Fitting a nanobody to a sensory transduction regulator

The nanobody covers a surface made mostly of beta strands on its target, a sensory transduction regulator from Streptosporangiaceae. A cluster of acidic side chains lies beside a stretch of aromatic and aliphatic ones.

Target sequence: MTPSPPVVRPDRQLVEEILNELELGYTVDSEGDLAIATPQLTVYFLFGQEGALFTVRTFYERKFSVADKPKLLTALNEWNVDTVWPKVYAYTQDNGVVRVIGDSQLYCGAGVTREHLTTVIAHWTRSAIRFHRWLTDRLAYEIG

Starting nanobody: EVQLVESGGGLVQAGGSLRLSCVASGITVSTSHLAWYRQPPGNERDWVATISPYGIKYADSVKGRFTVSRDNAKNTLYLQMNSLEPEDTATYYCWDKFLRIWGQGTLVTVSS

Nothing here is measured: every structure and every change in binding is a model's prediction. Numbering runs sequentially along each chain, not by an antibody scheme, and residues are the binder's unless marked as the target's. Each round applies substitutions to the running best, mostly in the binding loops CDR1, CDR2 and CDR3.

1. Problem: H33 in CDR1 hydrogen-bonds to target E31, and K57 in CDR2 bonds to that residue's backbone. What does H33L+K57H do? Solution: It is predicted to impair binding severely, so the starting design stays. No reliable pose emerges, perhaps because leucine cannot hydrogen-bond to the acid and histidine lacks lysine's reach.

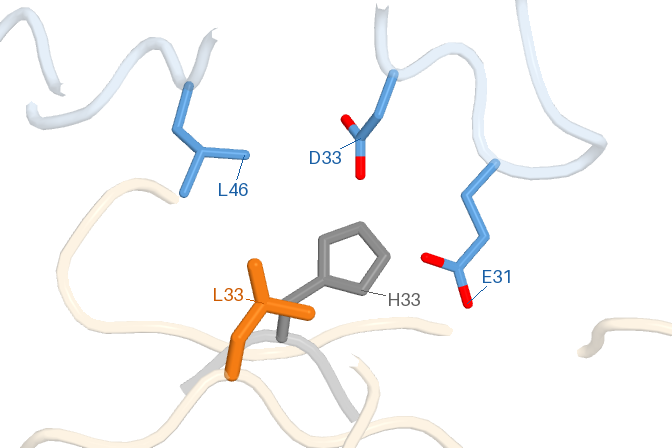
H33L beside target E31, D33 and L46, with the old side chain gray, the new one orange and target residues blue. Dashes in these pictures mark polar contacts in a single prediction; the discussion ignores those that don't recur across predictions.

2. Problem: V29 in CDR1 has no steady contact, K57 bonds to target E31's backbone, and L99 in CDR3 lies against target Y91 and I101. How does V29L+K57R+L99Y fare? Solution: The trio is predicted to improve binding and becomes the running best. R57 keeps the backbone bond and adds a salt bridge to target D33. Y99 rests on target Y91, its backbone bonding to target Y91 and Q93. Either may help, while L29 makes no steady contact.

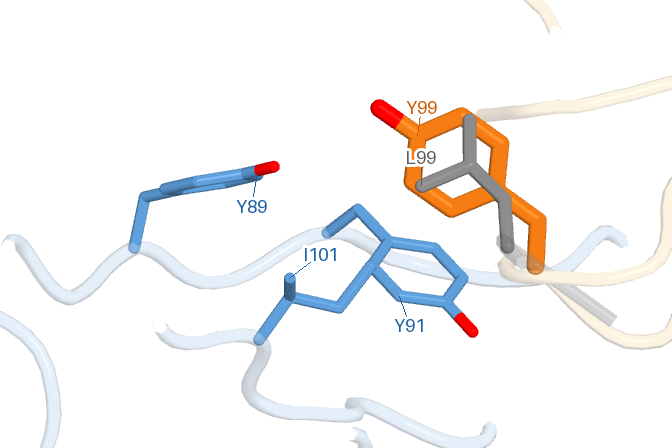
L99Y with target Y89, Y91 and I101.

3. Problem: In CDR3, F98 sits against target Y44, L46 and R57, and Y99 against target Y91. What if F98Y+Y99F swaps the rings? Solution: Binding is predicted to improve, and the swap is carried forward. Y98 hydrogen-bonds to target D33, while F99 nestles among target Y89, Y91 and I101. That hydrophobic patch plausibly suits phenylalanine, though the two effects are not separated.

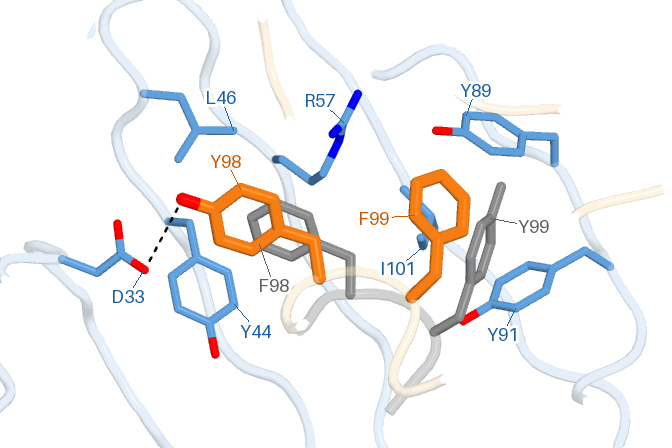
F98Y+Y99F with target D33, Y44, L46, Y89, Y91 and I101.

4. Problem: L29 has no steady partner, Y98 bonds to target D33, and F99 covers target Y89, Y91 and I101. What follows from L29V+Y98F+F99L? Solution: Restoring these starting residues is predicted to impair binding greatly, and they are dropped. F98 lacks the bond to target D33, and L99 misses target Y89, suggesting that leucine fills the patch less well.

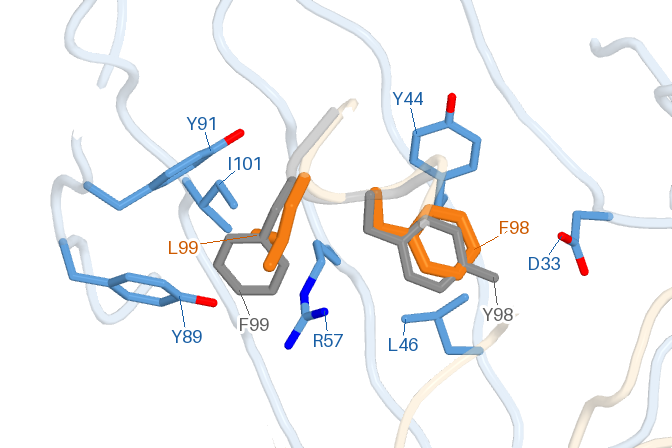
Y98F+F99L with target D33, Y44, L46, Y89, Y91 and I101.

5. Problem: Y54 in CDR2 touches target R12, G32, D33 and F47, while I101 in CDR3 meets target Q93 and D94. How does Y54L+I101W compare? Solution: The pair is predicted to impair binding sharply and is set aside. L54 contacts target L46 and G48 instead, W101 finds no steady partner, and backbone bonds to target Q93 and D94 disappear. Bulky tryptophan may unsettle the end of CDR3.

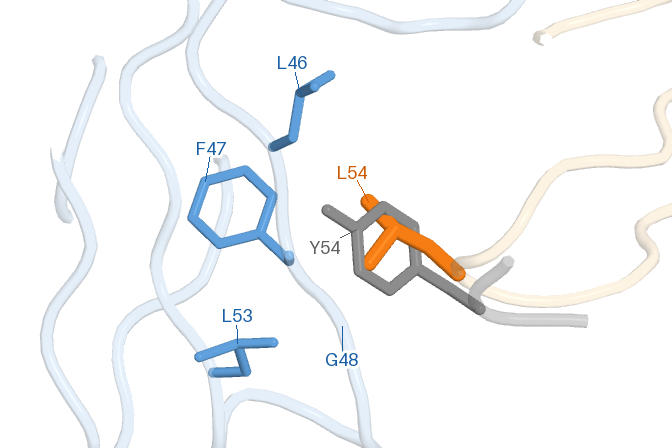
Y54L near target L46, F47, G48 and L53, with the old binder laid onto the new pose.

6. Problem: T28 in CDR1 makes no lasting contact, H33 bonds to target E31, and Y98 to target D33. What comes of T28D+H33Y+Y98F? Solution: The running best stands, since this set is predicted to impair binding heavily. Y33 leans on target D33 and L46, F98 lies on target Y44, L46 and R57, and D28 stays unengaged. Giving up those hydrogen bonds to the acids may be the cost.

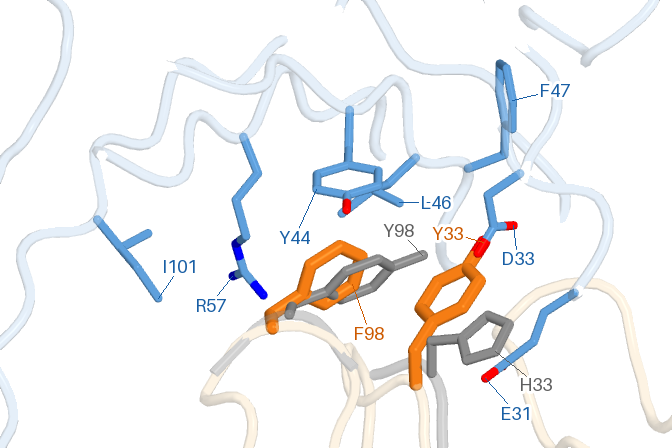
H33Y+Y98F with target E31, D33, Y44, L46 and R57.

7. Problem: H33 both touches and hydrogen-bonds to target E31. What does H33R do alone? Solution: It is predicted to improve binding and joins the running best. R33 forms a salt bridge with target D33, although Y54 loses contact with target D33 and F47. A long, positively charged side chain probably suits the acidic cluster better than a mostly neutral histidine.

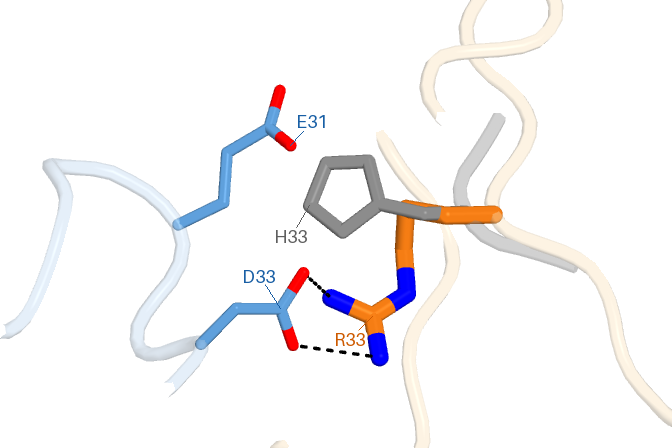
H33R with target E31 and D33.

8. Problem: Y98 contacts target D33, Y44, L46 and R57, F99 covers the patch around target Y91, and I101 touches target Q93. Where does Y98I+F99G+I101F lead? Solution: It is predicted to impair binding drastically and is discarded. The model finds no dependable pose. Removing both central rings likely strips away packing, and glycine may loosen the loop.

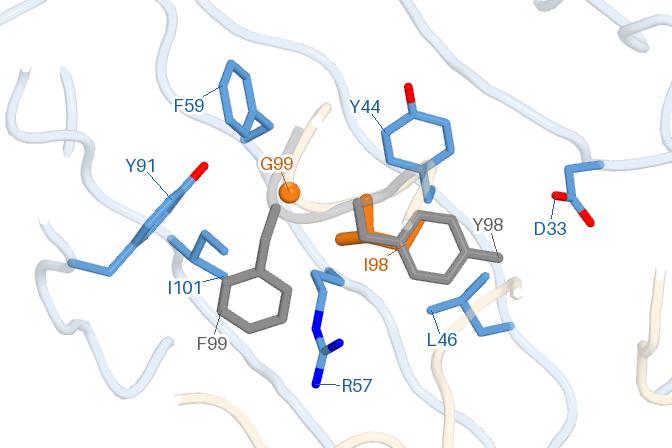
Y98I+F99G with target Y44, L46, R57, Y91 and I101.

9. Problem: R100 in CDR3 lies on target F59, forms a salt bridge with target E61 and bonds through its backbone to target Q93, but sits near the like charge of target R99. What is the effect of R100Q? Solution: This substitution alone is predicted to impair binding severely, so arginine stays. No convincing pose remains. Arginine's salt bridge and packing apparently outweigh any repulsion.

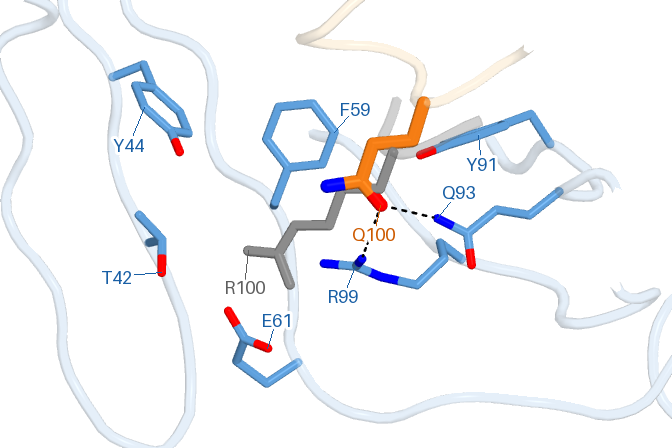
R100Q with target F59, E61, Q93 and R99.

10. Problem: The backbone of T31 in CDR1 bonds to target R57, the binder's own R57 now only grazes target S30 and E31, and R100 engages target F59 and E61. What about T31N+R57K+R100W? Solution: Together they are predicted to impair binding greatly, and none is kept. The pose is uncertain, but tryptophan cannot replace the salt bridge, which may contribute.

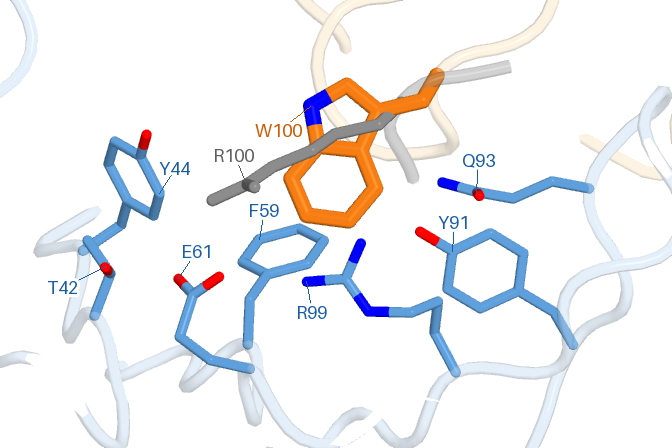
R100W with target F59, E61, Q93 and R99.

11. Problem: Y98 bonds to target D33, and R100 pairs with target E61. How does Y98W+R100E turn out? Solution: It is predicted to impair binding strongly, leaving the running best unchanged. W98 spreads over target D33, Y44, L46 and F59, while E100 hydrogen-bonds to target Q93 with no salt bridge. Reversing the charge near target E61 is a likely liability.

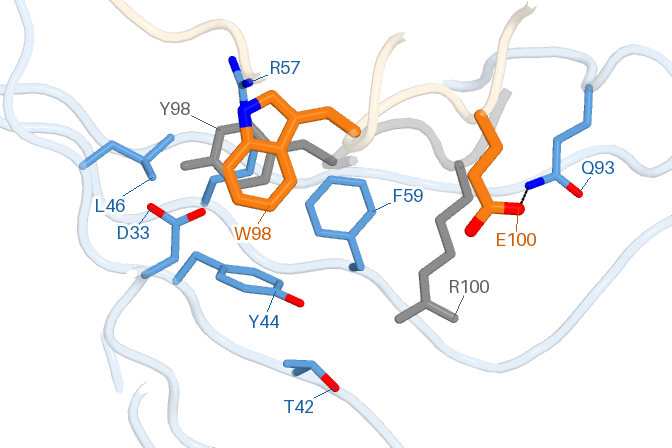
Y98W+R100E with target D33, Y44, L46, F59 and Q93.

12. Problem: R33 pairs with target D33, Y54 rests on target R12 and G32, and I101 on target Q93. What does R33Q+Y54M+I101L bring? Solution: The combination is predicted to impair binding by a wide margin and is rejected. The nanobody shifts: Q33 hydrogen-bonds to target E31 and D33, M54 meets target F47, and L101 has no steady contact. Neutral hydrogen bonds may not repay the lost charge and packing.

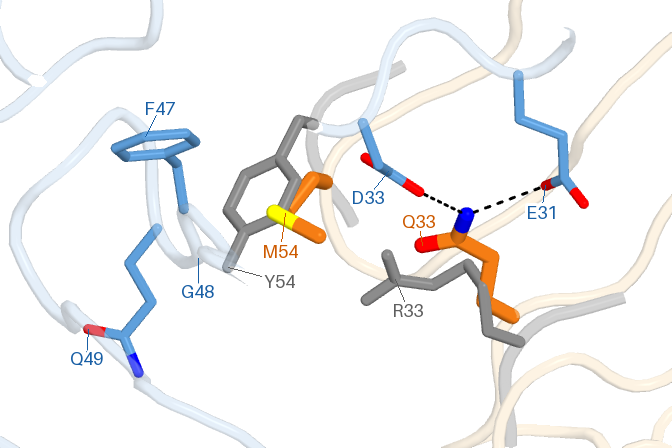
R33Q+Y54M near target E31, D33 and F47, with the old binder laid onto the new pose.

13. Problem: In CDR2, T50 only brushes target E31, and R57 skims target S30 and E31. What happens with T50S+R57H? Solution: Predicted binding is about the same, and the running best is retained. S50 hydrogen-bonds to target E31, while H57 has no regular partner. The old contacts were marginal, so there was probably little to lose.

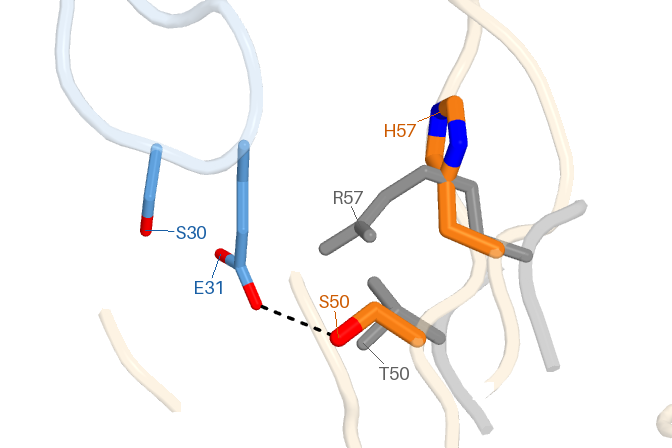
T50S+R57H with target S30 and E31.

14. Problem: F99 covers target Y89, Y91 and I101, R100 pairs with target E61, and the binder's I101 touches target Q93. How does F99H+R100K+I101T perform? Solution: It is predicted to impair binding sharply and goes no further. No trustworthy pose appears. Keeping a positive charge is not enough here, perhaps because polar replacements weaken packing or lysine cannot mimic arginine's flat tip.

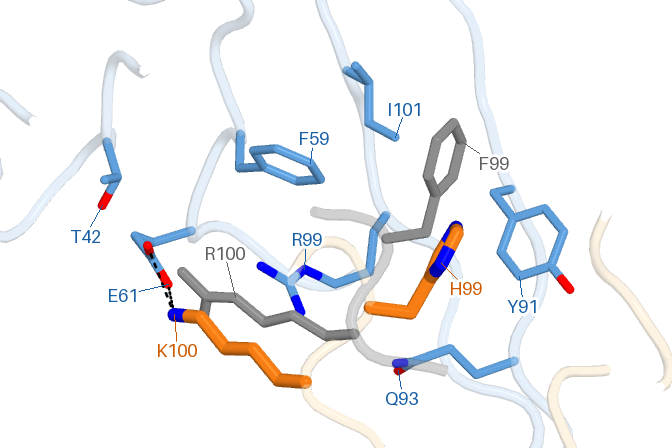
F99H+R100K with target F59, E61, Y91 and I101.

15. Problem: T28 and S30 in CDR1 lack steady contacts, while Y98 bonds to target D33. What results from T28D+S30A+Y98F? Solution: The set is predicted to improve binding and becomes the running best. D28 remains unengaged, A30 grazes target G48, and F98 keeps its hold on target Y44, L46 and R57. The binder's R57 gains a bond to target S30's backbone. These contacts do not clearly explain the gain, but the hydroxyl at position 98 appears dispensable here, possibly because R33 already engages target D33.

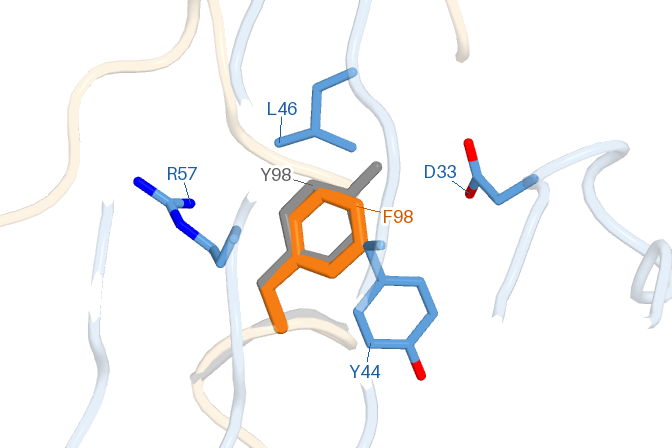
Y98F with target D33, Y44, L46 and R57.

The overall best design comes from round 15. It carries T28D+V29L+S30A+H33R+K57R+L99F and is predicted to bind far better than the start, with a confidently modelled interface.

Final nanobody: EVQLVESGGGLVQAGGSLRLSCVASGIDLATSRLAWYRQPPGNERDWVATISPYGIRYADSVKGRFTVSRDNAKNTLYLQMNSLEPEDTATYYCWDKFFRIWGQGTLVTVSS

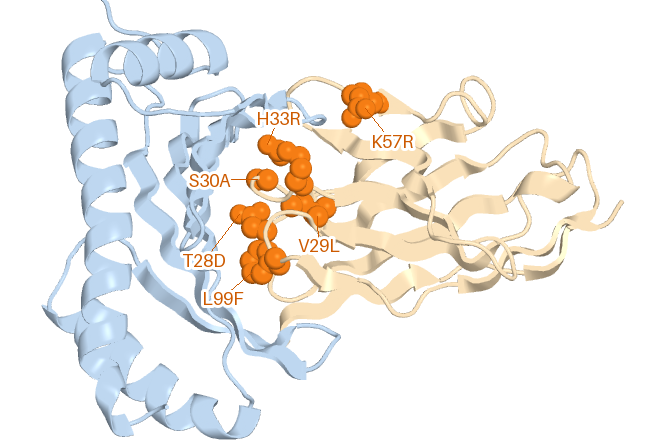
The final complex, with the target pale blue, the binder pale orange and side chains that differ from the start as orange spheres.

Against this target, the predictions favor a CDR3 with neighboring aromatic rings followed by arginine. Position 98 takes phenylalanine or tyrosine against target Y44, L46 and R57, and F99 covers target Y89, Y91 and I101. R100 lies on target F59 and pairs with target E61, and every design replacing it fares much worse.

The acidic cluster of target D29, E31 and D33 favors positive charge, supplied by R33 and by K97, which is never varied. Y54 and I101 seem worth keeping for their packing, while positions 50 and 57 look more tolerant. The predictions argue against replacing R100 and, less certainly because the substitutions come in groups, against removing the rings at 98 and 99 or putting leucine, tyrosine or glutamine at 33.